# Changing a nanobody against the Holliday junction resolvase RusA

The target is RusA, a prophage-encoded endonuclease from Deinococcus.

Target sequence: MLSLWIPGEALSLNNAYFNRRGGGRTLTPEGRAFKAHVKHLVLQERPALPARGRLALTLQFHGHWETKAGEPRRRDLSNAVKLLEDALFDALGMDDCRVRALSVTATQSDTPGMFVRLETI

Starting nanobody, numbered sequentially along the chain: QVQLQESGGGLVQAGGSLRLSCAASGSVISRANVTWYRQAPGKQREWVATMYKNGNKPYASSVEGRFTLSRDNAKNTVYLQMNSLKPEDTAVYYCNLFYDNTLYWGQGTQVTVSS

In silico complex, binder last:
């Protein structure tokens, strides 16, 4: 099992990459810093995950997801999910196709950060 | 249950320095990730810096080069040395500890930087 708390507001996929001429993607400085941050956390935890089999991924995005009136802010959760997944599985050296259960929430919180849990099914 | 206590805040002129302390109960600092957040009036709380249990110390770009984390495991305390302070560093500073899948908070310490 892997369990992480990644402090700070979620960075969207659109702010982490830009497209290269001739195809492919290039990391922005913000995207590079975020992926390095995730890599350091993964290396610190030294997770013992099996080389094969199915995985369940839980993501909780904490931060400023609601207005003062309690209405949803205009933030794209799916783009934040894609970036965090990309960073996580790059750091693990694993294929994300092994994910067979995915749970994602966005929570209004004074503590900006992302909770990650990855476990076998 | 872990308890956290911030200290070291105060009033300082721009260009000055302060050292904040985050002391934890128990002997958990060496086994935890300790994060400083700050919140200026009317703004949302923002990440400042993290001391990971393996010793890595990432900083927000707005404080890189000016703020330095250190840890004293014998005192179960993390320090945030804040140099070259600017009026925009004025905020309540909170420490946060992630240990055994649980987040713990301190009550905050006020830092005010006058021009």
């Amino acid at each position: 099992m892997l369990s992480l708390w990644i402090p700070g507001e979620a960075l969207s996929l659109n702010n982490a990459y830009f497209n290269r001429r001739g195809g492919g993607r290039t990391l922005t400085p913000e995207g590079r810093a975020f992926k390095a941050h995730v890599k350091h956390l993964v290396l610190q935890e030294r997770p013992a995950l099996p080389a094969r089999g199915r995985l369940a991924l839980t993501l909780q995005f904490h931060g400023h997801w609601e207005t003062k009136a309690g209405e949803p802010r205009r933030r794209d959760l799916s783009n934040a999910v894609k970036l965090l997944e990309d960073a996580l599985f790059d750091a693990l050296g694993m294929d994300d196709c092994r994910v067979r259960a995915l749970s994602v929430t966005a929570t209004q919180s004074d503590t900006p950060g992302m909770f990650v849990r990855l476990e076998t099914i | 249950q872990v308890q956290l206590q911030e200290s070291g805040g105060g009033l300082v002129q721009a260009g000055g320095s302060l050292r904040l302390s985050c002391a934890a109960s128990g002997s958990v600092i060496s086994r935890a990730n300790v994060t400083w957040y700050r919140q200026a009036p009317g703004k949302q709380r923002e990440w400042v810096a993290t001391m990971y249990k393996n010793g890595n110390k990432p900083y927000a770009s707005s404080v890189e080069g000016r703020f330095t984390l250190s840890r004293d495991n014998a005192k179960n305390t993390v320090y945030l040395q804040m140099n070259s302070l600017k009026p925009e560093d004025t905020a309540v500073y909170y420490c946060n500890l992630f240990y055994d899948n649980t987040l713990y908070w301190g009550q905050g310490t006020q830092v005010t930087v006058s021009s």

All structures and outcomes here are model predictions, and none has been tested in an experiment.

## N54Y and F98E

Q: What happens with N54Y in CDR2 and F98E in CDR3?

A: The pair is predicted to be damaging and is dropped. Originally, binder N54 hydrogen-bonds to target Q44 through the backbone, and binder F98 rests against target L4, W5 and F115. The variant cannot be placed reliably. Glutamate probably suits that hydrophobic patch poorly, but either change could be responsible.

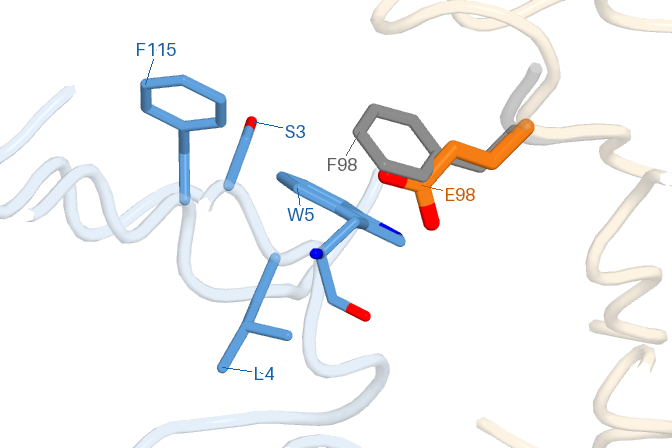
F98E, overlaid on the earlier pose, with the old side chain gray, the new one orange and target S3, L4, W5 and F115 blue. The close-ups each come from a single predicted structure, whose polar contacts are dashed; only those that persist from model to model count as bonds in the text.

## P58F

Q: How does P58F, in CDR2, fare?

A: It gives a better predicted binder, now the best design so far. Proline only grazes target H37, whereas phenylalanine lies against both H37 and H40 on the target's helix. Binder W47 also gains contact with target H37. Fuller coverage of the histidine rings plausibly explains the gain.

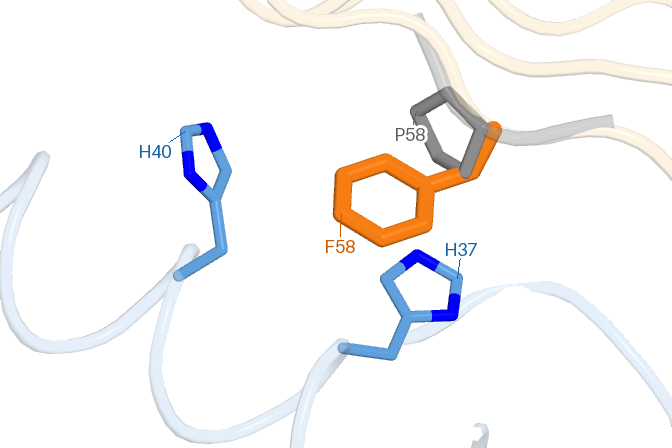
P58F beside target H37 and H40.

## N56V

Q: What does N56V do in the same loop?

A: It is predicted to be tolerated, with no clear gain, so N56 stays. A hydrogen bond to target H40 gives way to nonpolar contact with that residue, apparently an even trade.

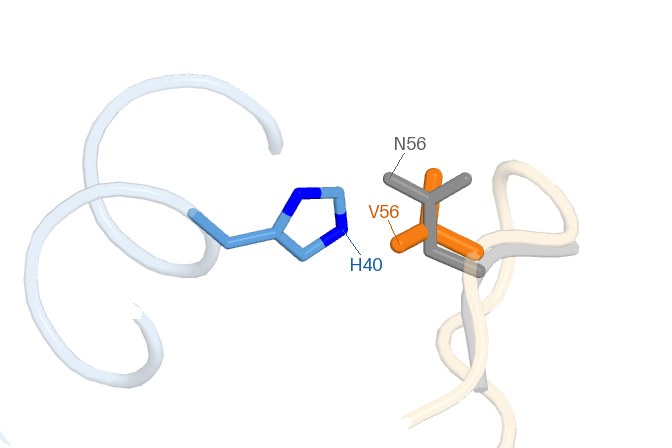
N56V next to target H40.

## L103W

Q: What comes of L103W, a larger side chain in CDR3?

A: Predicted binding is about the same, and leucine is kept. Either side chain sits against target W5. Elsewhere, hydrogen bonds to target Q44 and P112 and a contact with target P7 disappear, perhaps offsetting any benefit from the larger ring.

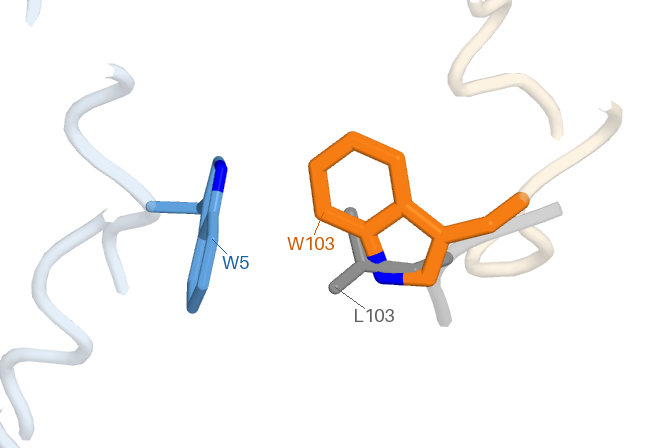
L103W with target W5.

## L103V

Q: And L103V, a smaller side chain there?

A: This design is a far poorer predicted binder and is discarded. Leucine reaches target W5, while the valine variant has no reliable modelled arrangement. Valine, shorter and branched near the backbone, may fail to cover the ring.

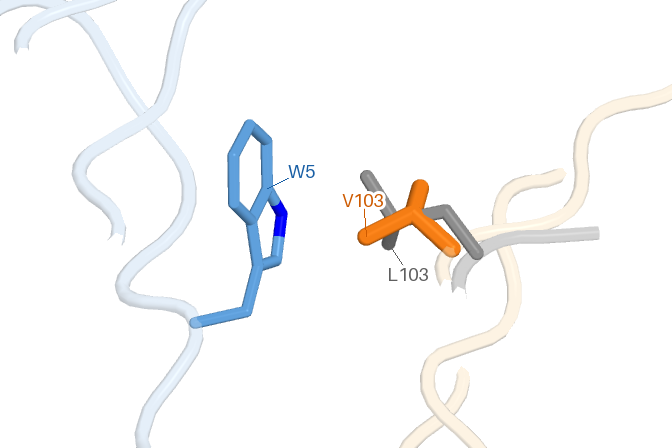
L103V with target W5.

## N56I

Q: How does N56I in CDR2 compare?

A: The change is predicted to be tolerated but is not adopted. Like valine, isoleucine replaces the hydrogen bond to target H40 with nonpolar contact. Binder R45 adds interactions with target D110 and P112, without evident benefit.

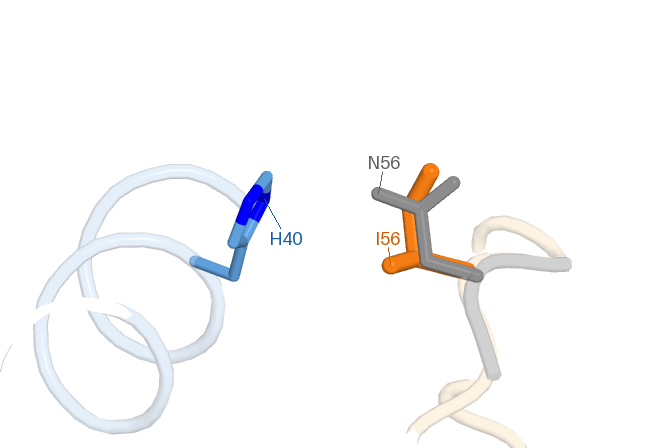
N56I beside target H40.

## T50V

Q: What follows from T50V, which swaps a CDR2 hydroxyl for a methyl?

A: Predicted binding is essentially unchanged, so T50 remains. Threonine contacts target P7, while valine merely brushes target H37. That particular proline contact seems dispensable.

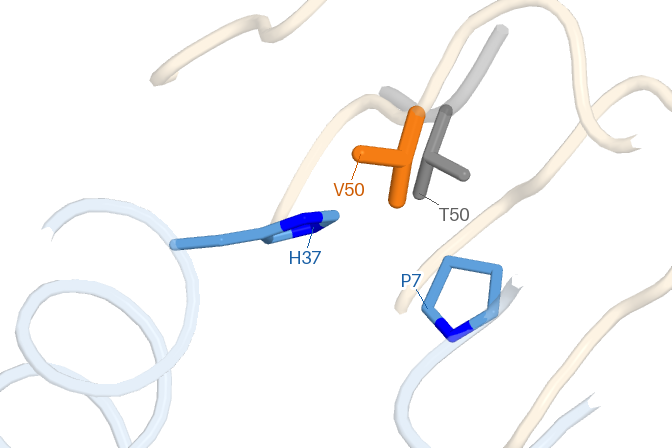
T50V with target P7 and H37.

## N54L and N96D

Q: What about N54L in CDR2 together with N96D in CDR3?

A: The result is a poorer predicted binder, and neither change is kept. Binder L54 retains the backbone hydrogen bond to target Q44 and also leans against it. Binder position 96 skims target W5 before and after, with aspartate also near target T111. These contacts do not explain the decline.

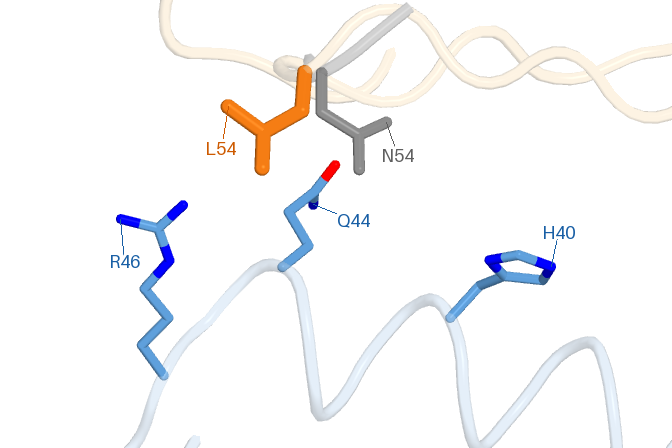
N54L with target H40, Q44 and R46.

## Y52S and L103Q

Q: How do Y52S in CDR2 and L103Q in CDR3 perform together?

A: They are predicted to be damaging and are set aside. Binder Y52 hydrogen-bonds to target H37 and covers target H37, L41 and Q44; serine instead offers a hydrogen bond to target Q44. Binder Q103 still meets target W5, but is more polar than leucine. The effects cannot be separated here.

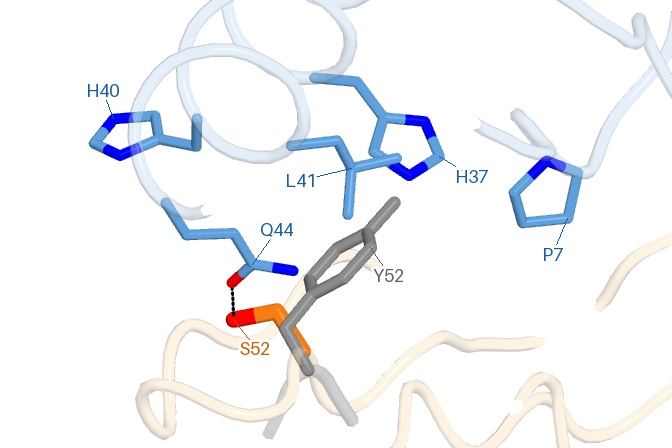
Y52S among target P7, H37, H40, L41 and Q44.

## F58H and F98Y

Q: What is the effect of F58H in CDR2 with F98Y in CDR3?

A: The combination is predicted to be advantageous and becomes the best design so far. Binder position 58 shifts from target H37 and H40 to target A33 and H37. Binder Y98 keeps contact with target L4 and W5, reaches target F115 and hydrogen-bonds to target S3. Tyrosine seems suited to a hydrophobic patch with a polar edge, though either change may supply the gain.

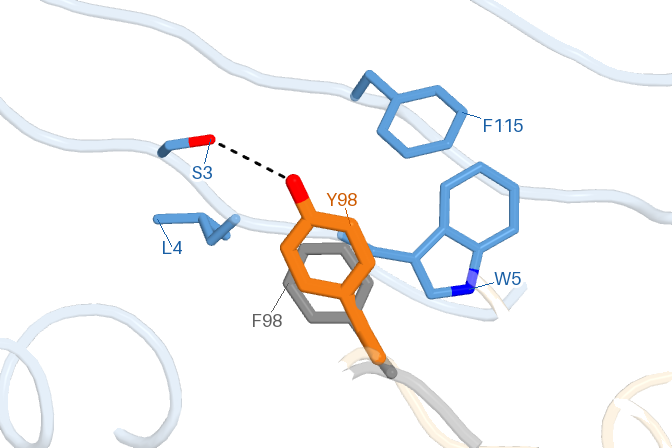
F98Y with target S3, L4, W5 and F115.

## Y98Q

Q: Where does Y98Q in CDR3 lead?

A: It yields a poorer predicted binder, so Y98 stays. Glutamine still touches target W5 but loses target S3, L4 and F115, and binder N54 loses its backbone hydrogen bond. A flexible amide probably cannot replace a broad ring on these strands.

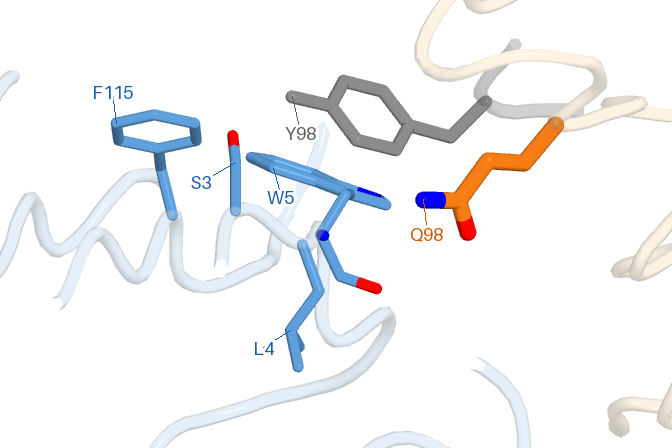
Y98Q beside target S3, L4, W5 and F115.

## N56I and H58F

Q: What if CDR2 takes both N56I and H58F?

A: Together they are predicted to be damaging, and both are dropped. Binder position 56 contacts target H40 either way, while position 58 keeps target H37 and exchanges target A33 for A36 and H40. The earlier tolerance of N56I hints that histidine is preferable at 58, but that comparison used a different background.

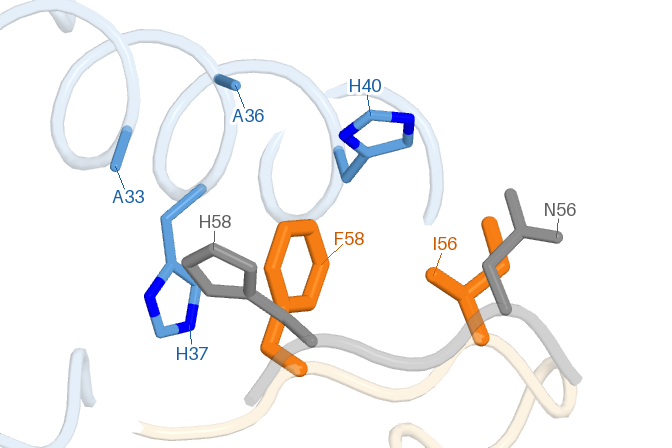
H58F and N56I with target A33, A36, H37 and H40.

## Y52F

Q: What does removing a CDR2 hydroxyl through Y52F do?

A: It is predicted to be strongly damaging and is rejected. The ring still covers target H37, H40, L41 and Q44, but its hydrogen bond to H37 is gone. Binder Y98 also loses target S3 and F115. If a ring occupies position 52, it appears to need that polar anchor.

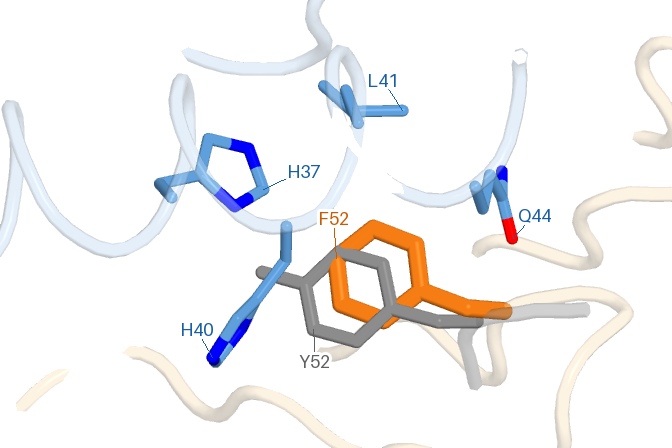
Y52F with target H37, H40, L41 and Q44.

## Y52S and N56F

Q: How does Y52S fare alongside N56F, both in CDR2?

A: This is a better predicted binder and the new best design so far. Serine gives up tyrosine's broad helix contacts and hydrogen-bonds to target Q44. Binder F56 lies against target H40, as asparagine did, while binder W47 and T50 regain target H37 and P7, respectively. Y52S has now appeared in both a poorer and a better design, so its partner seems to matter: a ring at 56 may compensate for the one removed.

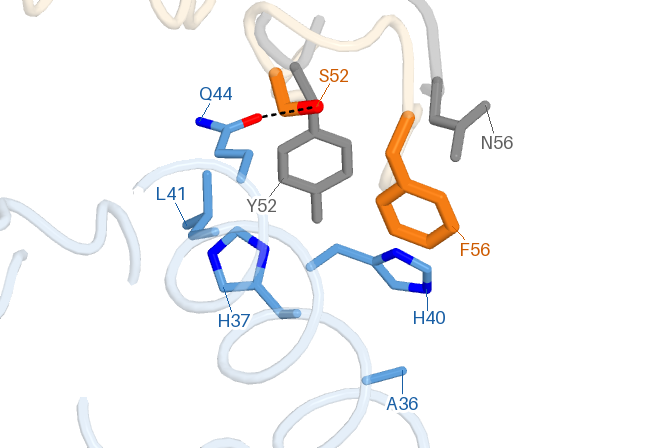
Y52S and N56F with target A36, H37, H40, L41 and Q44.

## S52G

Q: What happens when S52G removes that CDR2 side chain altogether?

A: The change is predicted to be advantageous and is carried forward. Glycine loses serine's hydrogen bond and scarcely reaches target Q44, but binder F56 now extends onto target L41 and Q44. The extra room or flexibility probably lets that ring settle against the helix.

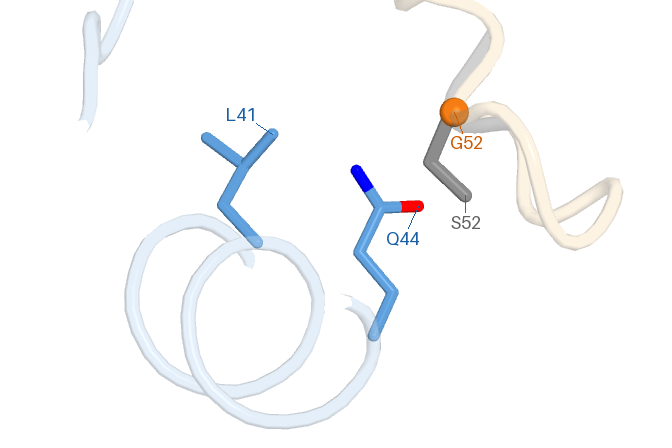
S52G near target L41 and Q44.

## G52N and H58P

Q: What do G52N and H58P do to CDR2?

A: They make a poorer predicted binder and are not kept. Asparagine makes only glancing contact with the helix. Proline still touches target H37 but lacks the hydrogen bonds that binder H58 now makes to target H37 and H40. Binder F56 also trades target L41 for H37. Crowding, lost hydrogen bonds or both could be responsible.

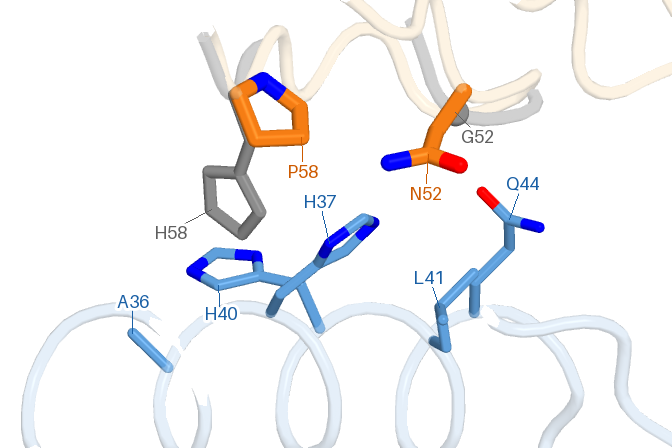
H58P and G52N with target A36, H37, H40, L41 and Q44.

## The resulting design

The best design overall carries Y52G, N56F, P58H and F98Y. It is a far better predicted binder than the start, with a confidently modelled interface.

Final sequence: QVQLQESGGGLVQAGGSLRLSCAASGSVISRANVTWYRQAPGKQREWVATMGKNGFKHYASSVEGRFTLSRDNAKNTVYLQMNSLKPEDTAVYYCNLYYDNTLYWGQGTQVTVSS

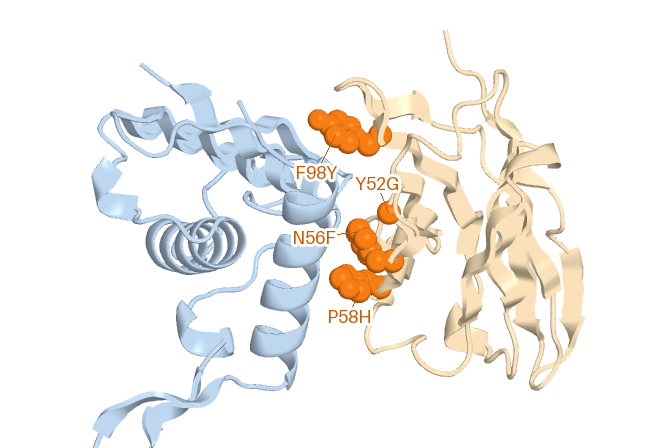
The final complex, with the target pale blue, the binder pale orange and side chains that differ from the start as orange spheres.

## What RusA wants from a binder

Along the target helix bearing H37, H40, L41 and Q44, the predictions favor aromatic coverage with some hydrogen bonding. Binder F56 supplies the ring, G52 appears to make room for it, and H58 bonds to the target histidines.

On the target strand around L4 and W5, they favor an aromatic residue at binder position 98 and a sizeable hydrophobic one at 103, where leucine and tryptophan fare alike. Binder Y98 no longer bonds to target S3 in the final model, so its ring may matter more than its hydroxyl.

Unchanged binder residues complete the interface, though their importance is untested. N33, K53 and N54 hydrogen-bond to target Q44, K53 forms a salt bridge with target E45, and N101 bonds to target S3. The binder's framework residues Y37, Q44, W47 and W105 meet mainly target loops.

The predictions argue against glutamine at binder position 98, valine at 103 and phenylalanine in place of Y52. Acidic residues at 96 or 98 and larger residues at 54 are also suspect, but appear only in paired changes.